The site on the target, a bacterial CinA C-terminal domain-containing protein, posed a problem of mixed chemistry. Its largely helical surface exposed nonpolar side chains, among them methionine, phenylalanine, tryptophan and leucine, with acidic and basic residues close by. A binder had to cover the nonpolar groups without leaving nearby charges stripped of water and unpaired. All structures and outcomes reported here came from a structure prediction model rather than from measurement, and real binding may differ.

Target sequence: MTSLFPDDLIDLAERVLDENRAAGRRIAVAESCTGGLVAGLLTEIAGASDVLDRGFVTYSNGAKQDVLGVHSDMIDTFGAVSIATAWAMALGALEHSDADIAVAITGIAGPGGGSEQKPVGTVVFARAERGGDPEDIAADSQLFENADRTEIRLQAVRCALELLLPGADRPSSDTDADGAEDEVGAP

The starting design was a 65-residue minibinder that met the site with two helices, and it served as the initial running best.

Starting sequence: ELEEEEEELLERLREIFFKLFERVNRRDGIPFDPEDKEKFERFFYKIIEKDGDDFYEFAERRKRR

A model of the two together, with the target as the first chain:
């Protein structure tokens, strides 16, 4: 049996679809550096069409603006790889879909395109739910060090799928205050 | 401590962000509850804290225009 994806990602995708189906939620995905891999993985699973509403591959900044309505001032101010832009991409995915939950991914898969402040392997994620409490929007940055382009993209796929699980990133006021408590001295 | 120009940029960005959030999450043409707007503003400033270096770098470039 030929599969485009590792078995553990297949298992995670099945779980994402099953749990969102059980929760009565449809999914949208907004991808940049992952190039459609999240949507591709989800559609590898039979029955995905009753959960996955649509995917957007907004690889260029113009596409983020034209397709997802990300305001140019956000990209000009924060760059395409930023919490603000990922957040706007996730909300744009909700606006332009029938989904109840969306995840957005934007980052630098390399081998080029990095900077000292945002090196290759920097990937930013956001998740938003339609009609949700503003404090339920999850957004964070990850740095995938010592990984090639393919490995960065697959790790980003995993993180995006984990954000789509019901109950991920449990929303309490306490979680926003202490994100680095056990990671003193580490990015 | 924000300078006056940085505060104006933040206000513009906050309005842009809020209009996007409102457009997606507003139902039946009913204005947001003041509590929801207050929650949004707290969240907006958490975003600004996380993207802070980008914000200040951009604000410095604007001063040179």
């Amino acid at each position: 049996m030929t599969s485009l994806f590792p078995d553990d990602l297949i298992d995670l995708a099945e779980r994402v679809l099953d749990e969102n189906r059980a929760a009565g939620r449809r999914i949208a995905v907004a991808e940049s550096c992952t190039g459609g891999l999240v949507a591709g993985l989800l559609t590898e699973i039979a029955g995905a069409s009753d959960v996955l509403d649509r995917g957007f591959v907004t690889y260029s900044n113009g596409a983020k603006q034209d397709v997802l309505g990300v305001h140019s001032d956000m990209i000009d101010t924060f760059g395409a790889v930023s919490i603000a832009t990922a957040w706007a991409m996730a909300l744009g995915a909700l606006e332009h879909s029938d989904a109840d939950i969306a995840v957005a991914i934007t980052g630098i898969a390399g081998p080029g395109g990095g900077s000292e402040q945002k090196p290759v392997g920097t990937v930013v994620f956001a998740r938003a739910e339609r009609g949700g409490d503003p404090e339920d929007i999850a957004a964070d940055s990850q740095l995938f060090e010592n990984a090639d382009r393919t490995e960065i993209r697959l790790q980003a796929v995993r993180c995006a799928l984990e954000l789509l699980l019901p109950g991920a990133d449990r929303p309490s006021s306490d979680t926003d205050a202490d994100g680095a408590e056990d990671e003193v001295g580490a990015p | 401590e924000l300078e006056e120009e940085e505060e104006e940029l933040l206000e513009r960005l906050r309005e842009i962000f809020f209009k996007l959030f409102e457009r997606v999450n507003r139902r039946d043409g009913i204005p947001f509850d003041p509590e929801d707007k207050e929650k949004f503003e707290r969240f907006f400033y958490k975003i600004i804290e996380k993207d802070g270096d980008d914000f200040y770098e951009f604000a410095e470039r604007r001063k040179r225009r």

## Variant 1: E57Q

With E57Q, the design was about as likely to bind as before, by the model. The binder's Glu57, in the second helix, only grazed the target's Gln117, and Gln57 did the same. Exchanging a carboxylate for an amide of similar size apparently mattered little at so peripheral a position. The starting design remained the running best.

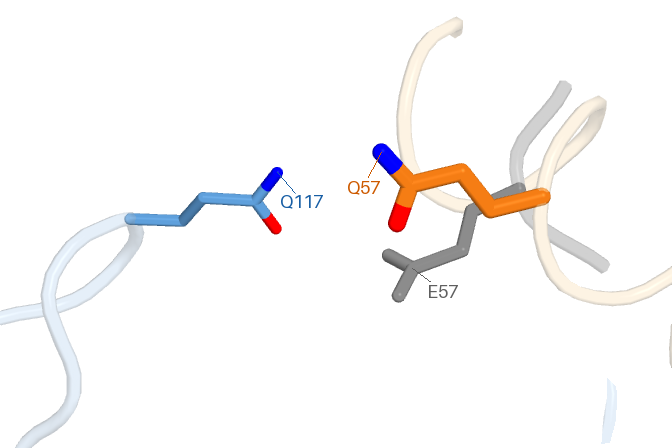
E57Q beside the target's Gln117, with the old side chain in gray, the new one in orange and target residues in blue. Each close-up shows one of several predicted models, with close polar atoms joined by dashes; the text counts only contacts that most of the models share.

## Variant 2: L20W+F40I+I47L

The combination L20W+F40I+I47L was expected to be a far weaker binder, and the model could not place it reliably on the target. In the running best, Leu20 of the first helix lay against the target's Ala88 and Leu91. From the second helix, Phe40 met the target's Trp87 and Pro134, while Ile47 met its Ile83, Ala84 and Trp87. All the replacements were hydrophobic, which suggested that shape mattered as well as nonpolar character, although no single mutation could be blamed. None was kept.

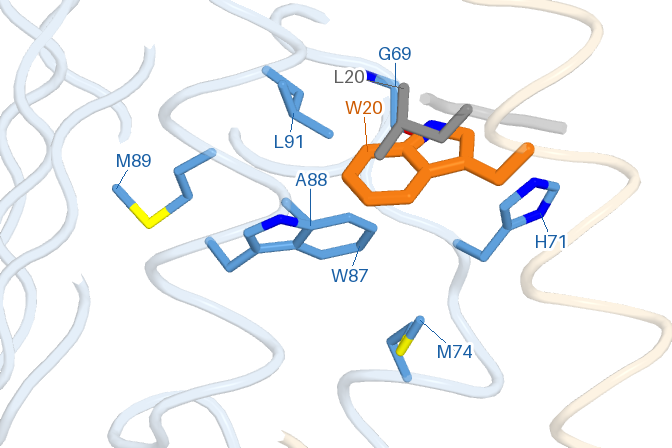
L20W among target residues including Met74, Trp87, Ala88 and Leu91.

## Variant 3: F55Y

F55Y made the design less likely to bind, by the model. Phe55, in the binder's second helix, had only brushed the target's Thr77 and Phe78, whereas Tyr55 settled against Thr77. Elsewhere, the binder's Ile16 lost contact with the target's Asp73, and its Phe21 with Trp87. Accommodating the added hydroxyl may have shifted the helices, trading contacts on the first helix for a marginal gain on the second. Phe55 was retained.

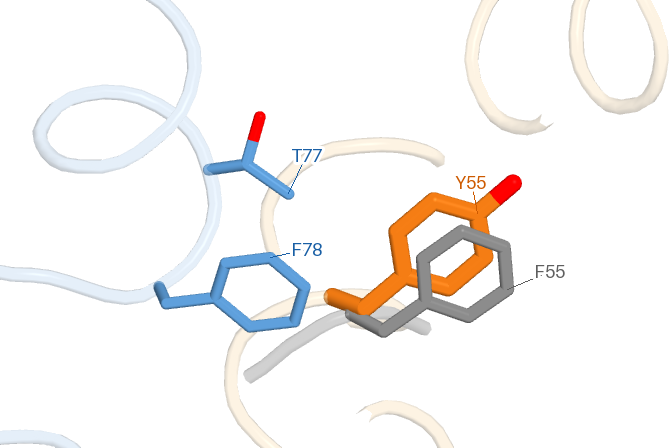
F55Y next to the target's Thr77 and Phe78.

## Variant 4: L13V

The L13V variant was expected to be a weaker binder than the running best. From the first helix, Leu13 reached the target's Asp73, Thr77 and Phe78; Val13 reached only Thr77 and Phe78. Valine is shorter and, being branched next to the backbone, less favorable in a helix, so either poorer filling or a less stable helix could have been responsible. The mutation was discarded.

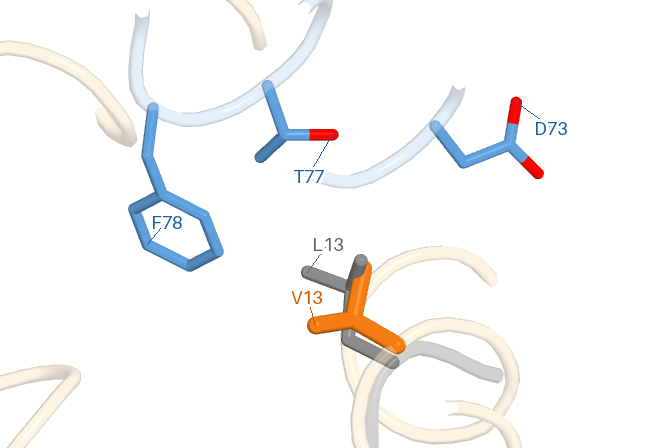
L13V with the target's Asp73, Thr77 and Phe78.

## Variant 5: I16H+F43W+D51Y

By the model, I16H+F43W+D51Y was far less likely to bind, and no dependable binding arrangement emerged. The binder's Ile16 had rested on the target's His71, Asp73 and Met74, and its Phe43 on Trp87 and Ile137. Asp51, in the second helix, had touched the target's Phe78, Ser82 and Ile83 and hydrogen-bonded to the backbone of Ile83 and Ala84.

A carboxylate is well suited to the free amide groups at the start of a helix, as here, and a bulky tyrosine was unlikely to reproduce that fit. The more polar His16 and larger Trp43 could also have contributed. The running best was unchanged.

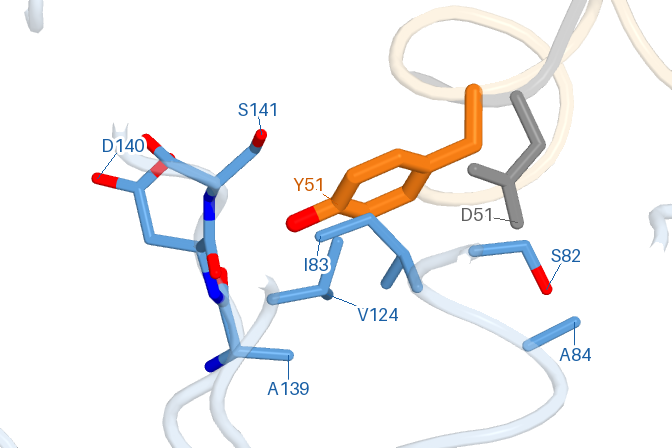
D51Y, with the variant laid onto the earlier design's pose, near target residues including Ser82, Ile83, Ala84 and Ala139.

## Variant 6: F21N+K50E+D54S

F21N+K50E+D54S yielded what was expected to be a much weaker binder, for which the model found no trustworthy placement. The binder's Phe21 had covered the target's Trp87, Leu91, Pro134 and Ile137. Its Lys50 had lain along the target's Ile83 and hydrogen-bonded to the backbone of Ala139, while its Asp54 had touched Phe78 and formed a salt bridge with Lys118. The variant thus removed an aromatic ring, reversed one charge and deleted another. Their separate costs could not be resolved, and all were dropped.

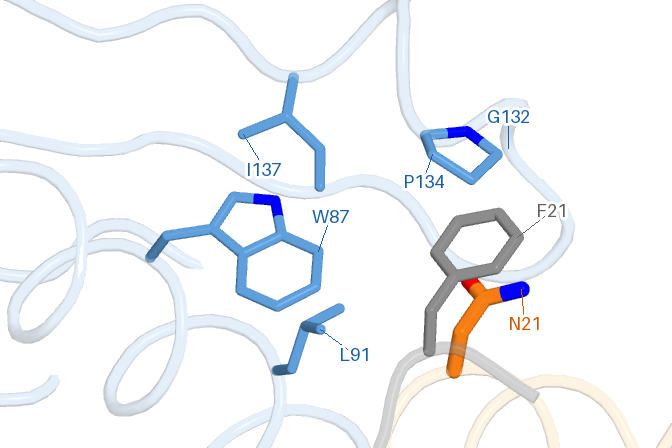
F21N facing the target's Trp87, Leu91, Gly132, Pro134 and Ile137.

## Variant 7: L20Y

L20Y left the design less likely to bind, by the model. The binder's Tyr20 kept leucine's contacts with the target's Ala88 and Leu91, extended to Gly69 and Gly92, and hydrogen-bonded to the backbone of Leu68, Ala88 and Gly92. These additions did not account for the outcome. Possibly the large ring crowded the target's helix, or burying its hydroxyl cost more than the hydrogen bonds returned. The mutation was not adopted.

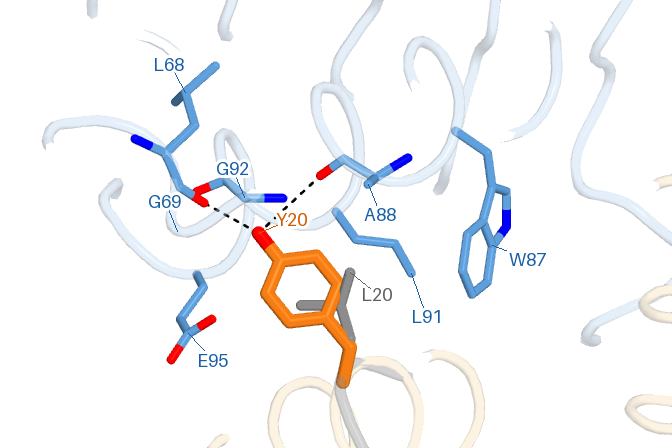
L20Y among target residues including Leu68, Gly69, Ala88, Leu91 and Gly92.

## Variant 8: L20T

L20T left the design far more likely to bind, by the model. Where the binder's Leu20 had touched the target's Ala88 and Leu91, Thr20 touched Trp87 and Leu91. Further along the first helix, Arg27 now lay against the target's Glu95, hydrogen-bonded to the backbone of Ser97 and formed a salt bridge with Asp98. In exchange, the binder's Leu13 and Val24 lost the target's Asp73 and Leu94, respectively, and its Asn25 lost a hydrogen bond to the backbone of Gly131.

A smaller side chain probably let the helix reseat and engage the acidic rim, a reading consistent with the results for tyrosine and tryptophan here. This variant became the running best.

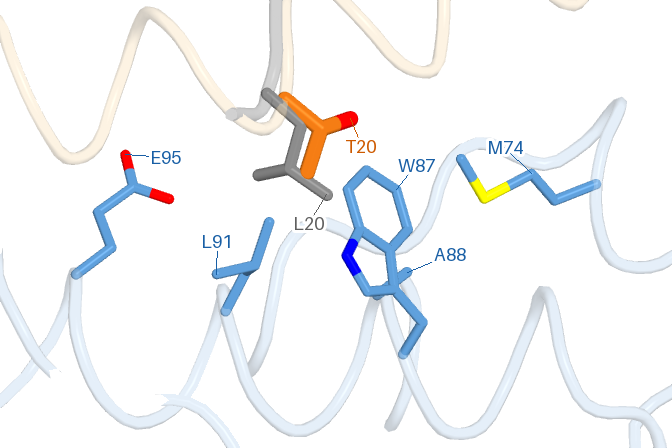
L20T with the target's Met74, Trp87, Ala88, Leu91 and Glu95.

## Variant 9: D28N

With D28N, the design was expected to be a far weaker binder. Asp28, in the binder's first helix, had formed a salt bridge with the target's Arg130; Asn28 stayed in contact but offered only a neutral hydrogen bond. The binder's Phe17, Thr20 and Lys39 also lost contact with the target's Phe78, Trp87 and Asp133, respectively, although Leu13, Val24 and Phe55 of the binder gained contacts. Because aspartate and asparagine are nearly identical in size, the missing charge was the likely cause. Asp28 was retained.

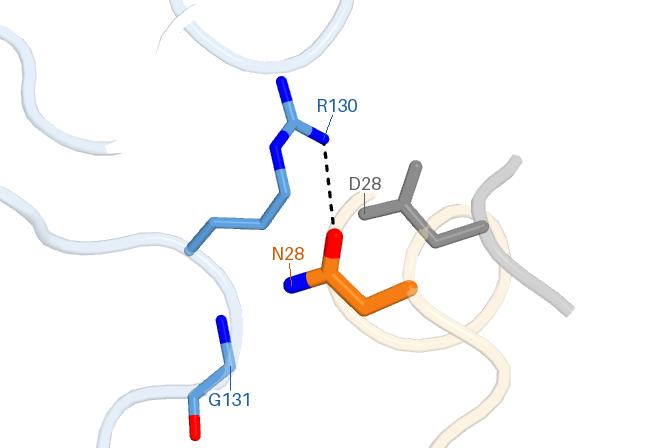
D28N beside the target's Arg130 and Gly131.

## Variant 10: F58A

The F58A variant was expected to be a stronger binder. Phe58, late in the second helix, had leaned on the target's Asp76 and Thr77. Ala58 touched only Thr77, and the binder's Arg61 gained a hydrogen bond to the backbone of Asp76. The ring may have been a poor match for this polar edge, with its removal giving the arginine room to approach. F58A joined L20T in the running best.

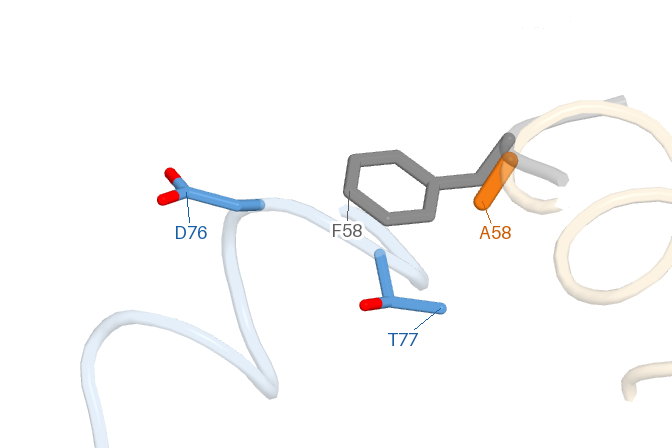
F58A next to the target's Asp76 and Thr77.

## Variant 11: R12Y+F17E+D51Y

By the model, R12Y+F17E+D51Y was much less likely to bind. The binder's Tyr12 replaced a salt bridge to the target's Asp73 with a hydrogen bond and side-chain contact. Phe17 of the first helix had nestled among the target's Met74, Phe78, Ala84 and Trp87, whereas Glu17 touched only Met74 and Ala88. The binder's Tyr51 kept contact with the target's Ile83 but lost aspartate's backbone hydrogen bonds, and its Thr20 drew away from Trp87 and Ala88.

Placing a charge in a nonpolar pocket was plausibly costly, but the lost polar interactions offered competing explanations. The variant was set aside.

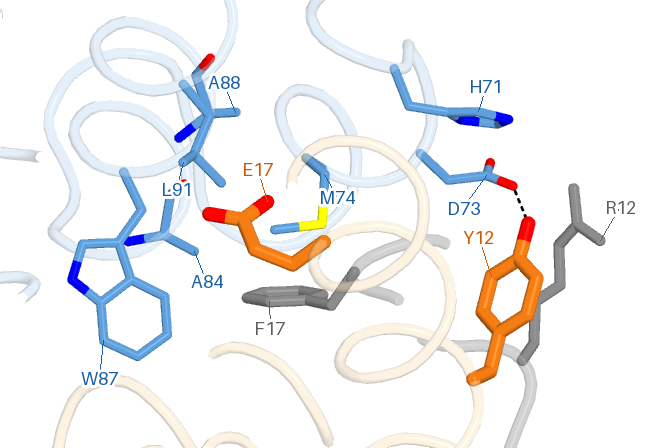
F17E and R12Y with target residues including Asp73, Met74, Ala84, Trp87 and Ala88.

## Variant 12: K19E+F21Y+K46R

By the model, K19E+F21Y+K46R was more likely to bind. Binder positions 19 and 46 made no lasting contact with the target before or after, and Tyr21 preserved phenylalanine's contacts with the target's Trp87, Leu91 and Pro134. The binder's Arg23 gained the target's Gly69 and its Val24 regained Leu94, while its Phe43 lost Pro134. These modest shifts did not clearly explain the gain, and no mutation could be credited individually. All three were carried into the running best.

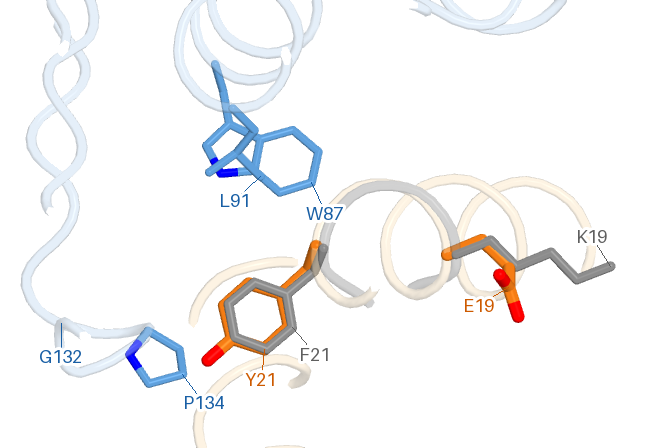
F21Y and K19E, shown with the target's Trp87, Leu91, Gly132 and Pro134.

## Variant 13: L13M

L13M was expected to bind about as strongly as the running best. The binder's Met13 kept leucine's contacts with the target's Thr77 and Phe78 and also reached Asp73, while its Phe55 came to rest on Phe78. Recovering the Asp73 contact brought no predicted benefit, so its loss alone probably did not explain the valine result. A long, helix-friendly nonpolar side chain seemed sufficient here. Leu13 stayed.

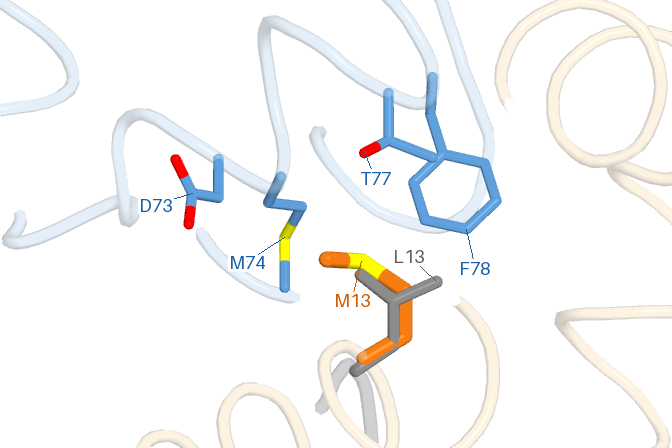
L13M with the target's Asp73, Met74, Thr77 and Phe78.

## Variant 14: F18L+D28N+E49H

The combination F18L+D28N+E49H was expected to be a weaker binder. Binder positions 18 and 49 had no persistent target contact in either form, while Asn28 again reduced the salt bridge with the target's Arg130 to a hydrogen bond. The binder's Thr20, Arg23 and Val24 lost the target's Ala88, Gly69 and Leu94, respectively. Given its effect in isolation, D28N was the likeliest cause, and the variant was not kept.

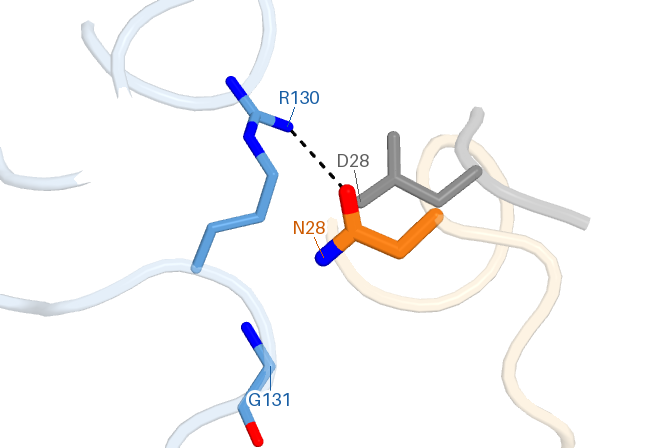
D28N near the target's Arg130 and Gly131.

## Variant 15: L13M+D28N+I48L

L13M+D28N+I48L was less likely to bind, by the model. The binder's Met13 again added the target's Asp73, and Leu48, in the second helix, touched the target's Phe78 as isoleucine had. Asn28 once more gave up the ion pair with the target's Arg130. The binder's Leu9 and Phe43 gained the target's Thr77 and Pro134, but its Arg23 and Val24 lost Gly69 and Leu94. Since L13M alone had been neutral, D28N was the main suspect, though I48L was never isolated. The running best stood.

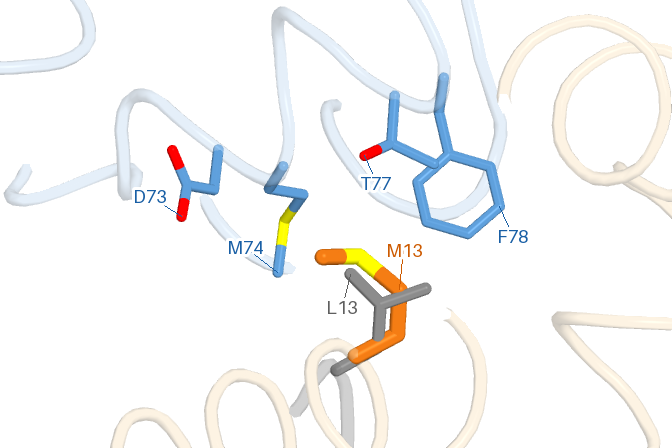
L13M beside the target's Asp73, Met74, Thr77 and Phe78.

## The final design and what the site favored

The best design overall was variant 12, carrying K19E+L20T+F21Y+K46R+F58A. It was expected to be a far stronger binder than the starting design, and its interface was predicted with confidence.

Final sequence: ELEEEEEELLERLREIFFETYERVNRRDGIPFDPEDKEKFERFFYRIIEKDGDDFYEAAERRKRR

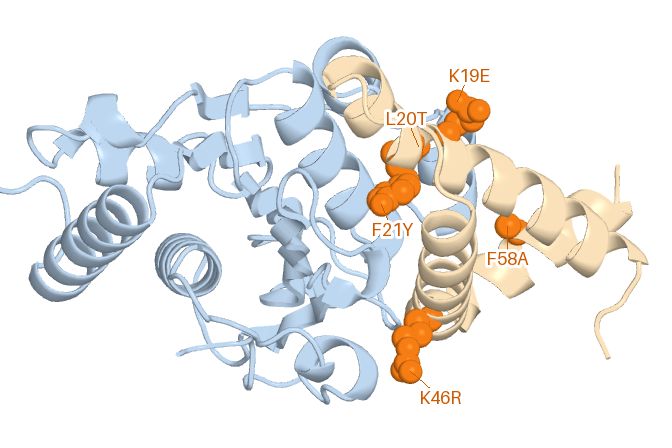
The whole final complex, with the target in pale blue, the binder in pale orange and the side chains that differ from the start as orange spheres.

The predictions favored a nonpolar core around the target's Phe78, Trp87 and Leu91, supplied by the binder's Phe17, Phe40, Phe43 and Ile47, an aromatic ring at position 21, and leucine or methionine at 13. Most of these were changed only in combination, so their individual importance remained inferred. Single mutations supported small side chains at two binder positions: threonine at 20 and alanine at 58.

Around the core, the predictions favored complementary charges, most clearly the binder's Asp28 opposite the target's Arg130. The binder's Arg12, Arg23, Arg27, Lys39, Arg42 and Asp54 paired with the target's Asp73, Glu95, Asp98, Asp133, Glu135 and Lys118, respectively, and its Asp51 engaged the backbone of Ile83 and Ala84. The model disfavored neutralizing binder position 28, valine at 13 and tyrosine at 20 or 55, and, less certainly, polar residues in the core or a bulky ring at 51. Additional contacts did not by themselves improve predicted binding.